# Editing a minibinder against Mini-ribonuclease 3

The target is Mini-ribonuclease 3 from Paenibacillaceae, possibly a single domain of it. The site is a mostly helical surface with adjoining loops, where acidic and basic side chains lie beside a few nonpolar ones. All structures and outcomes here are computational predictions, not experimental measurements of binding.

Target sequence: MNGREEGSALLFHLPAKPPQLMNPVVLAYIGDAVYELLVRQYLISLPNQKSNHLHREATRYVSAKGQRAVLERWQPHLTEEEADVVRRGRNAKSGNPPKNADPADYRLATALESLVGYLYYEGRTGRLHELLRIGLGEEGSS

Starting binder, 87 residues: HRPLSLEEEARLVIEDDRDGQAANILRWARRVAREGGEEAARAARQIRAHYREIRAQYGRYFTPEELASLDRVEREALAILDARRRR

Computed backbone of the complex, before any changes:
């Protein structure tokens, strides 16, 4: 910790609205970047740091299919508040998905990103770490 | 792909409210009310602005029941915050 209470989340600018009043699309907008940052941090914590390996592994987790799998692992662990955020993100619209995209995968990726953005702006970095451990398979066994 | 019409956006506002936005706002109001003072006053102003913007942009597309439901959530959130501000 660099001695700042908010510094661990790399929060340089406060949002103009509290996250509870933000549109899920805007939450997903920042959550996309935050999720990718956290995935890359995880991958760099592992021994194989060759750049093509990192890229392939990151794509595995940040693709719509990968994000769906992560969200499915999160689902049984979500609080009522978090489940509400996920549901709002699943139903949010910012535009139509590409013609060949699976619409369900697109909505689930937006749902995951909305929750990540929400927790990020709430400063709940410990909770983000906990969910990432669950979703990225760091949890060993029961 | 074309943007949504204002009427379609209004439907999403109502759906978002039912999908958990209303519950989140009330949960947030209760949490902030425990902090009291300026935080409660700020949250009250932000909640009023939020619903004012929704009504200005989409109010003509809401049924009377939908509008009453949004008004009820706003009124409840503000009442929670007002009860704590007096302390």
């Amino acid at each position: 910790m660099n001695g700042r209470e908010e510094g661990s989340a790399l929060l340089f600018h406060l949002p103009a609205k509290p996250p509870q009043l933000m549109n899920p699309v805007v939450l997903a907008y920042i959550g996309d970047a935050v999720y990718e940052l956290l995935v890359r941090q995880y991958l760099i914590s592992l021994p194989n740091q060759k750049s093509n390996h990192l890229h392939r592994e990151a794509t595995r987790y940040v693709s719509a299919k990968g994000q769906r799998a992560v969200l499915e692992r999160w689902q049984p662990h979500l609080t009522e508040e978090e489940a509400d955020v996920v549901r709002r993100g699943r139903n949010a619209k910012s535009g139509n998905p590409p013609k060949n995209a699976d619409p369900a995968d697109y909505r689930l990726a937006t749902a995951l990103e909305s929750l990540v953005g929400y927790l990020y702006y709430e400063g709940r970095t410990g909770r983000l770490h906990e969910l990432l451990r669950i979703g990225l398979g760091e949890e060993g066994s029961s | 792909h074309r943007p949504l019409s204002l009427e379609e956006e209004a439907r999403l506002v109502i759906e978002d409210d039912r999908d958990g936005q209303a519950a989140n706002i009330l949960r947030w109001a209760r949490r902030v009310a425990r902090e009291g003072g300026e935080e409660a006053a700020r949250a009250a102003r932000q909640i009023r602005a939020h619903y004012r913007e929704i009504r200005a942009q989409y109010g003509r597309y809401f049924t009377p029941e939908e509008l009453a439901s949004l008004d009820r959530v706003e009124r409840e959130a503000l009442a929670i915050l007002d009860a704590r501000r007096r302390r």

Every edit is to the binder, and each candidate is built on and compared with the running best.

## Glutamate in place of Asp16, glycine in place of Asp19, phenylalanine in place of Trp28

This candidate scores below the starting design. In binder helix 1, Glu16 keeps the salt bridge to target Arg88, but Gly19 gives up a hydrogen bond to target Asn91 and packing against Arg87 and Arg88. In helix 2, the smaller Phe28 still covers target Pro18 and Gln20 but no longer reaches Leu21. Any of these losses could contribute.

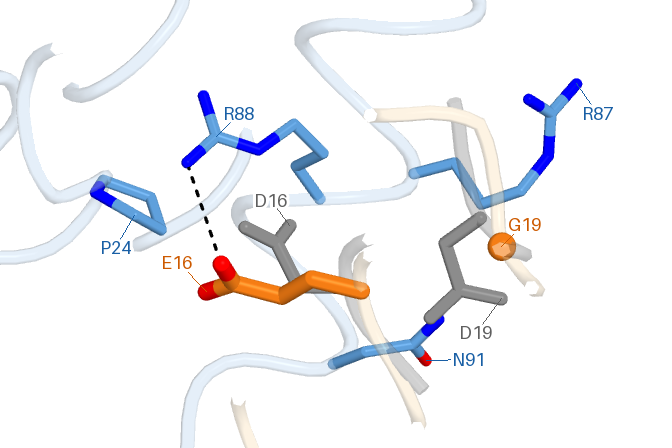
Gly19 and Glu16 near target Pro24, Arg87, Arg88 and Asn91, with old side chains gray, new ones orange and target residues blue. Here and below, any dashes link polar atoms that lie close in one sampled model; the description keeps to bonds found in a majority of the models.

## Phenylalanine in place of Leu4, phenylalanine in place of Gln21, aspartate in place of Ala23

The candidate ranks level with the starting design and is set aside. Phe4, in the binder's opening loop, extends its packing from target Lys93 to Ser94 and Gly95. In helix 2, Phe21 trades hydrogen bonds to target Gln20 and Arg88 for packing on Leu21, while Asp23 puts negative charge beside target Asp84. Gains and costs may cancel.

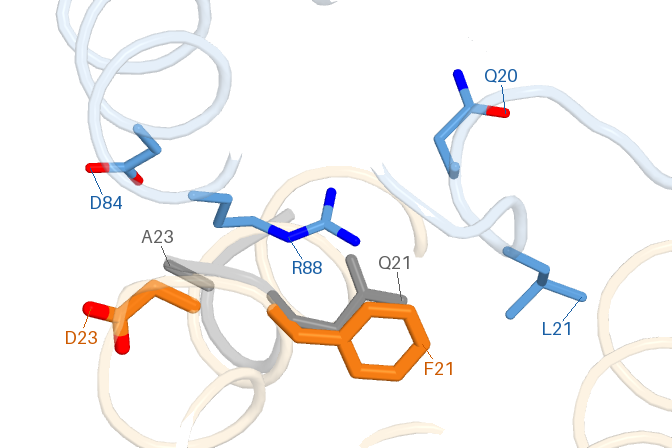
Phe21 and Asp23 with target Gln20, Leu21, Asp84 and Arg88.

## Tryptophan in place of Leu12, histidine in place of Asp16, tyrosine in place of Asp19

The calculation strongly disfavors this candidate and cannot place it reliably on the target. The original helix 1 residues touch target Lys93, Pro24, Arg87, Arg88 and Asn91. Removing two acids from this basic patch while adding three rings plausibly spoils both charge and fit.

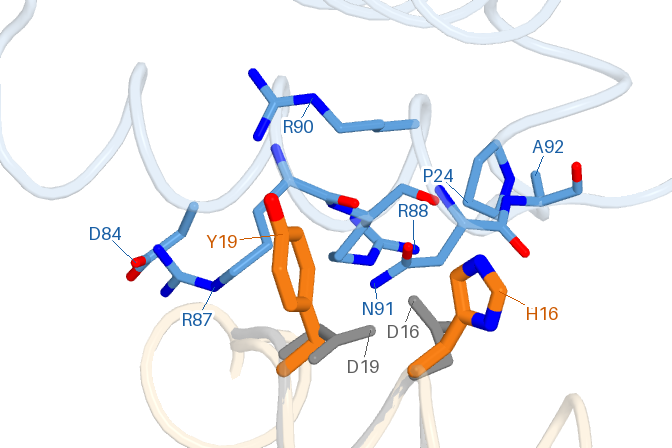
Tyr19 and His16, overlaid on the earlier pose, near target Pro24, Arg87, Arg88 and Asn91.

## Glutamate in place of Leu12

This candidate ranks higher and becomes the running best. Leucine in helix 1 only rests against target Lys93. Glutamate keeps that packing and adds a salt bridge and a hydrogen bond to the lysine's backbone. The likely benefit is that it suits both parts of a lysine side chain, the nonpolar stem and the charged tip.

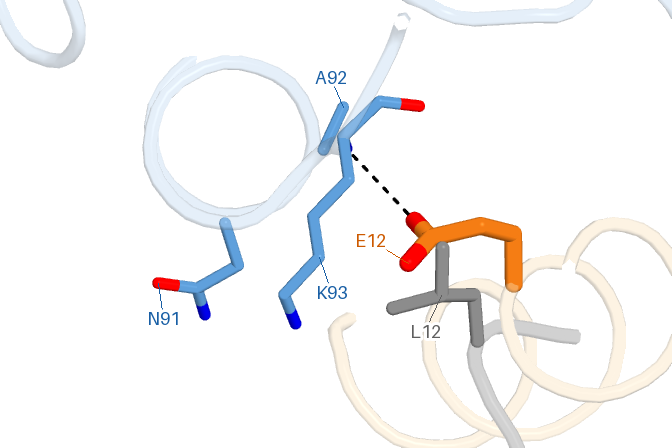
Glu12 beside target Asn91, Ala92 and Lys93.

## Threonine in place of Leu4, histidine in place of Trp28, isoleucine in place of Gln46

The result scores far below the running best, with no dependable binding arrangement. Binder Trp28 normally spans target Pro18, Gln20 and Leu21, with Gln46 of helix 3 also touching Pro18. A smaller, more polar histidine may cover that patch poorly, though the other edits could share the blame.

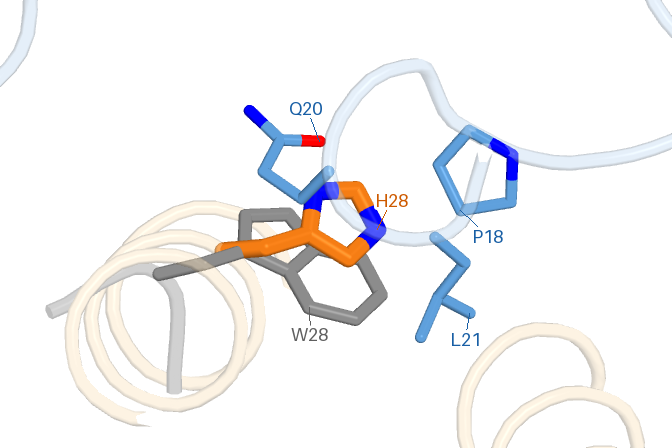
His28 with target Pro18, Gln20 and Leu21.

## Threonine in place of Asp16, histidine in place of Gln21, lysine in place of Arg27

This combination ranks much lower. Thr16 loses the salt bridge to target Arg88 and the contact with Pro24, and His21 drops a hydrogen bond to Arg88. In helix 2, Lys27 pairs with target Glu81, whereas arginine bridges Glu80 and Asp84. The polar network thins in several places at once.

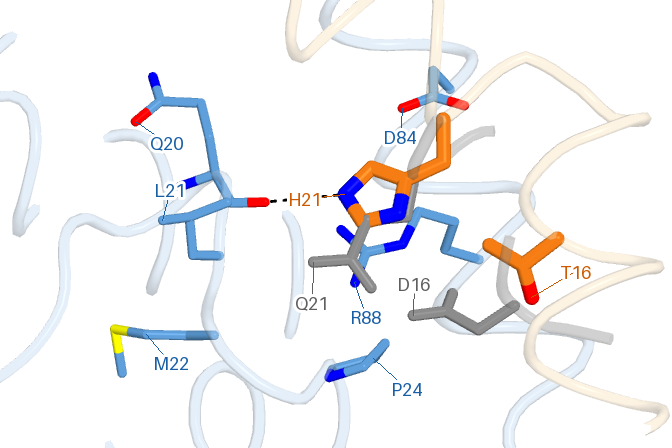
His21 and Thr16 near target Gln20, Pro24, Asp84 and Arg88.

## Asparagine in place of Arg27

On its own, this edit scores far below the running best. Short, neutral asparagine only grazes target Asp84, forfeiting the salt bridges to Glu80 and Asp84 and the packing on Glu81. Nearby, binder Arg31 also loses its bridge to target Glu122. This acidic patch appears to need a long, positive side chain.

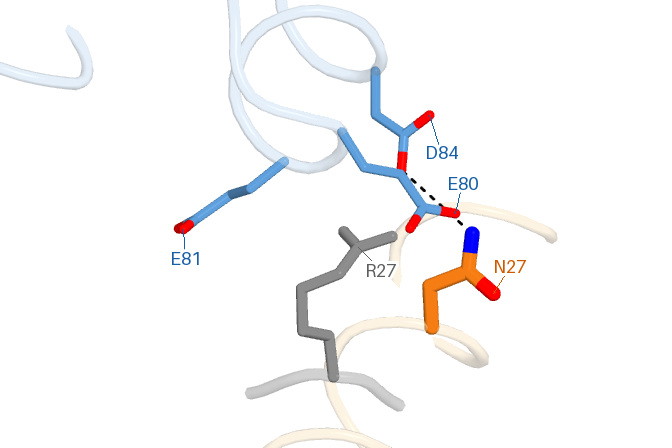
Asn27 facing target Glu80, Glu81 and Asp84.

## Glutamine in place of Glu15, serine in place of Asp19, leucine in place of Asn24

The calculation favors this candidate, and all three edits carry forward. In helix 1, Gln15 exchanges a salt bridge with target Lys93 for packing on Asn91, while Ser19 preserves the hydrogen bonds to Arg87 and Asn91. In helix 2, Leu24 gives up a hydrogen bond to target Tyr118 but settles against Glu81, Asp84, Val85 and Arg88. Burying leucine against valine and the stems of charged residues is a plausible gain, although its share is not isolated.

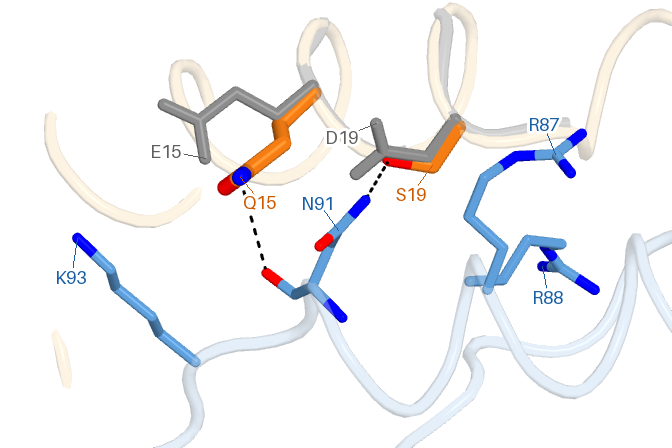
Ser19 and Gln15 with target Arg87, Arg88, Asn91 and Lys93.

## Alanine in place of Ser19

The ranking is essentially unchanged, so serine stays. Alanine loses the hydrogen bond to target Asn91 but keeps the backbone hydrogen bond to Arg87 and packing on Arg88 and Asn91. The serine hydroxyl therefore seems dispensable.

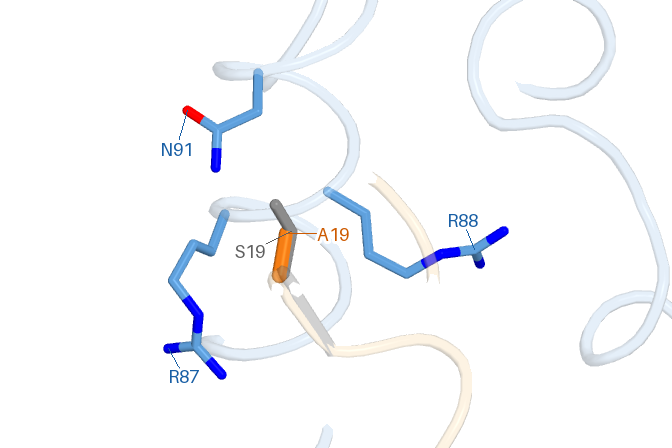
Ala19 beside target Arg87, Arg88 and Asn91.

## Glycine in place of Gln21, arginine in place of Ala23, alanine in place of Glu38, asparagine in place of Tyr58

This candidate scores above the running best and replaces it. Where alanine hardly reaches target Asp84, Arg23 packs against it and forms a salt bridge, despite lying near the positive Arg87. Gly21 surrenders a hydrogen bond to the backbone of target Gln20, and positions 38 and 58 in binder helix 3 make no persistent target contact before or after. The new bridge is the most visible explanation, but the edits are not separated.

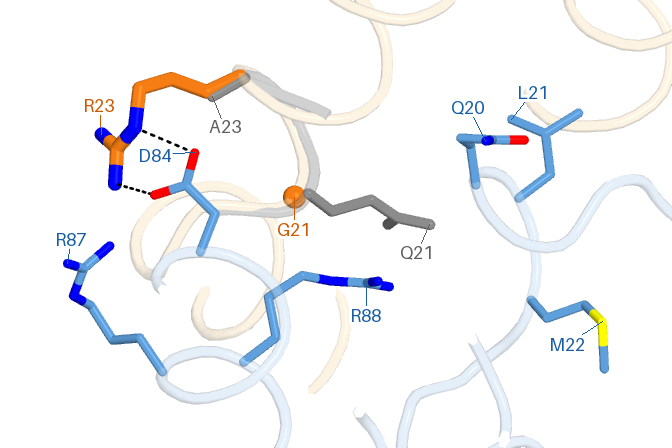
Gly21 and Arg23 near target Gln20, Asp84, Arg87 and Arg88.

## Aspartate in place of Glu12, tyrosine in place of Asp16, phenylalanine in place of Ser19, aspartate in place of His50

The candidate ranks far lower, and the binder shifts on the target. Asp12 loses target Lys93, Tyr16 only brushes Arg88, and Phe19 leaves Arg87, Arg88 and Asn91. In helix 3, Asp50 loses target Leu21. The rings may crowd helix 1 out of position, but the shift obscures individual effects.

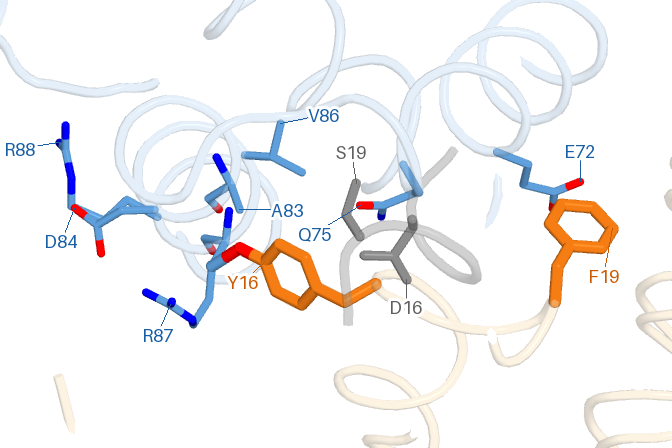
Tyr16 and Phe19, with the old binder overlaid on the new pose, near target Asp84, Arg87 and Arg88.

## Phenylalanine in place of Glu53

This scores about even with the running best and is not kept. The salt bridge from binder helix 3 to target Lys17 disappears with nothing to replace it. That ion pair apparently contributes little, perhaps because water competes for it.

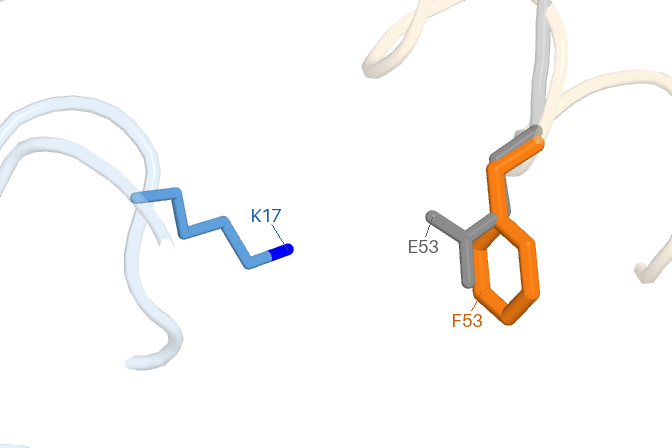
Phe53 and target Lys17.

## Lysine in place of Arg27, threonine in place of Trp28, leucine in place of His50

These edits are heavily disfavored, and the binder's placement becomes uncertain. They disturb the arginine bridging to target Asp84 along with two residues covering target Leu21. Threonine offers far less surface than tryptophan, so lost packing is a reasonable suspect.

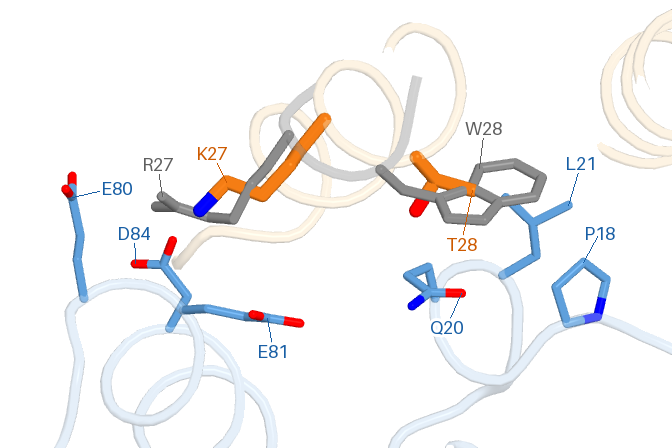
Thr28 and Lys27 with target Pro18, Gln20, Leu21, Glu81 and Asp84.

## Glutamine in place of Leu4, tyrosine in place of Glu8, alanine in place of Asp16, isoleucine in place of Gln46

The candidate falls far below the running best, without a trustworthy docked structure. Alanine cannot reproduce the salt bridge from binder Asp16 to target Arg88. The other edits alter residues beside target Lys93 and Pro18, so the cause remains unresolved.

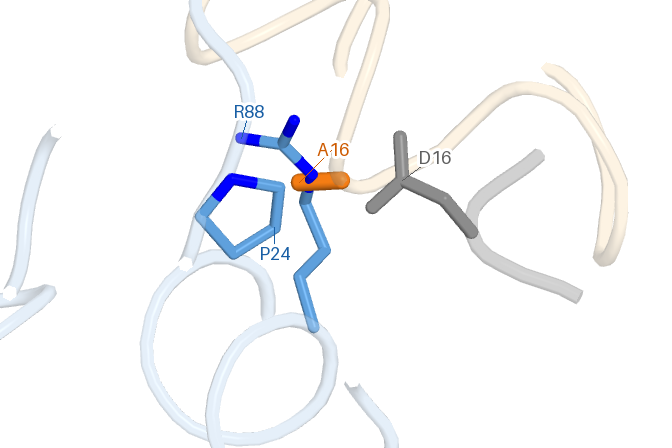
Ala16, overlaid on the earlier pose, with target Pro24 and Arg88.

## Isoleucine in place of Leu4

The calculation shows no real preference, and leucine remains. Isoleucine loses the packing on target Lys93, while binder Arg2 moves away from that like charge. Either the loop contact matters little or the two changes offset each other.

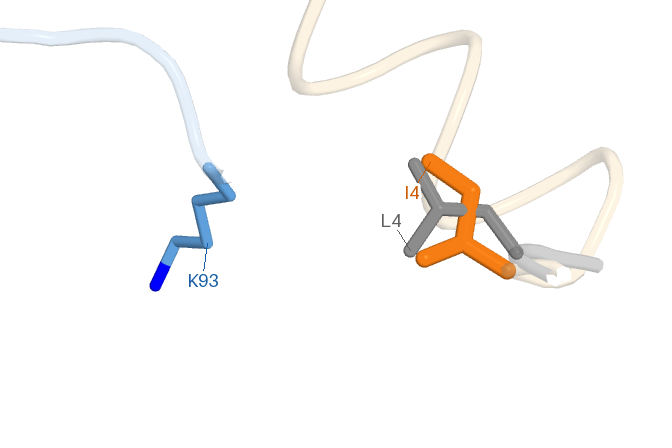
Ile4 and target Lys93.

## Glutamate in place of Gln15, serine in place of Arg23, glutamine in place of Leu24

This candidate ranks lower. Glu15 loses contact with target Asn91, and Ser23 cannot bridge to Asp84. Gln24 gains a hydrogen bond to target Arg88 but abandons Val85 and Tyr118, which leucine covers in the running best. The new bond apparently fails to repay the combined losses.

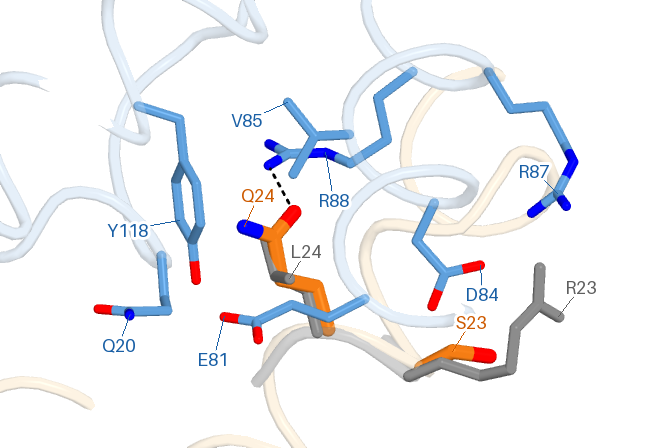
Gln24 and Ser23 near target Asp84, Val85, Arg88 and Tyr118.

## Phenylalanine in place of Leu4, glycine in place of Asp16, glutamate in place of Arg23, phenylalanine in place of His50

The candidate scores well below the running best, a large drop. Gly16 loses target Pro24 and Arg88, and Glu23 barely reaches Asp84, so two salt bridges vanish. Phe4 moves from target Lys93 to Val25, while Phe50 retains Leu21. The missing bridges are the likeliest cause.

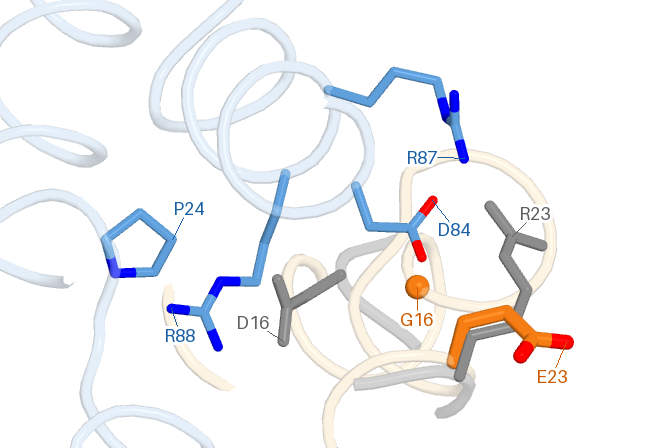
Glu23 and Gly16 with target Pro24, Asp84, Arg87 and Arg88.

## What the target wants from a binder

The best design overall carries Glu12, Gln15, Ser19, Gly21, Arg23, Leu24, Ala38 and Asn58. It ranks far above the start, with a confidently predicted interface.

Final binder: HRPLSLEEEAREVIQDDRSGGARLILRWARRVAREGGAEAARAARQIRAHYREIRAQNGRYFTPEELASLDRVEREALAILDARRRR

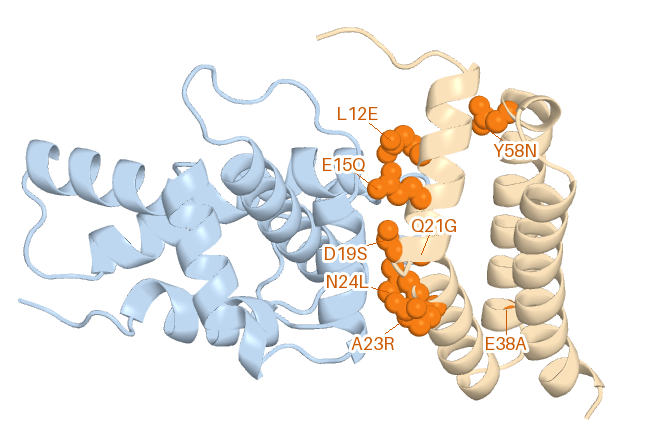
The final complex, with the target pale blue, the binder pale orange and changed side chains as orange spheres.

The predictions favor matching charge patch by patch. Single edits give the clearest support to binder Glu12 against target Lys93 and binder Arg27 against the acids around Asp84. Evidence from combined edits also favors binder Arg23 facing Asp84 and binder Asp16 facing target Arg88.

For packing, the calculations point to a large aromatic at binder position 28 over target Pro18, Gln20 and Leu21, and leucine at position 24 against target Val85 and Tyr118, though neither is tested alone. Binder position 19 accepts serine or alanine, while positions 4 and 53 tolerate the single edits tried.

The changes to avoid, on these predictions, are removing the charge at binder position 16 or 27, shrinking Trp28, and crowding positions 16 and 19 with rings.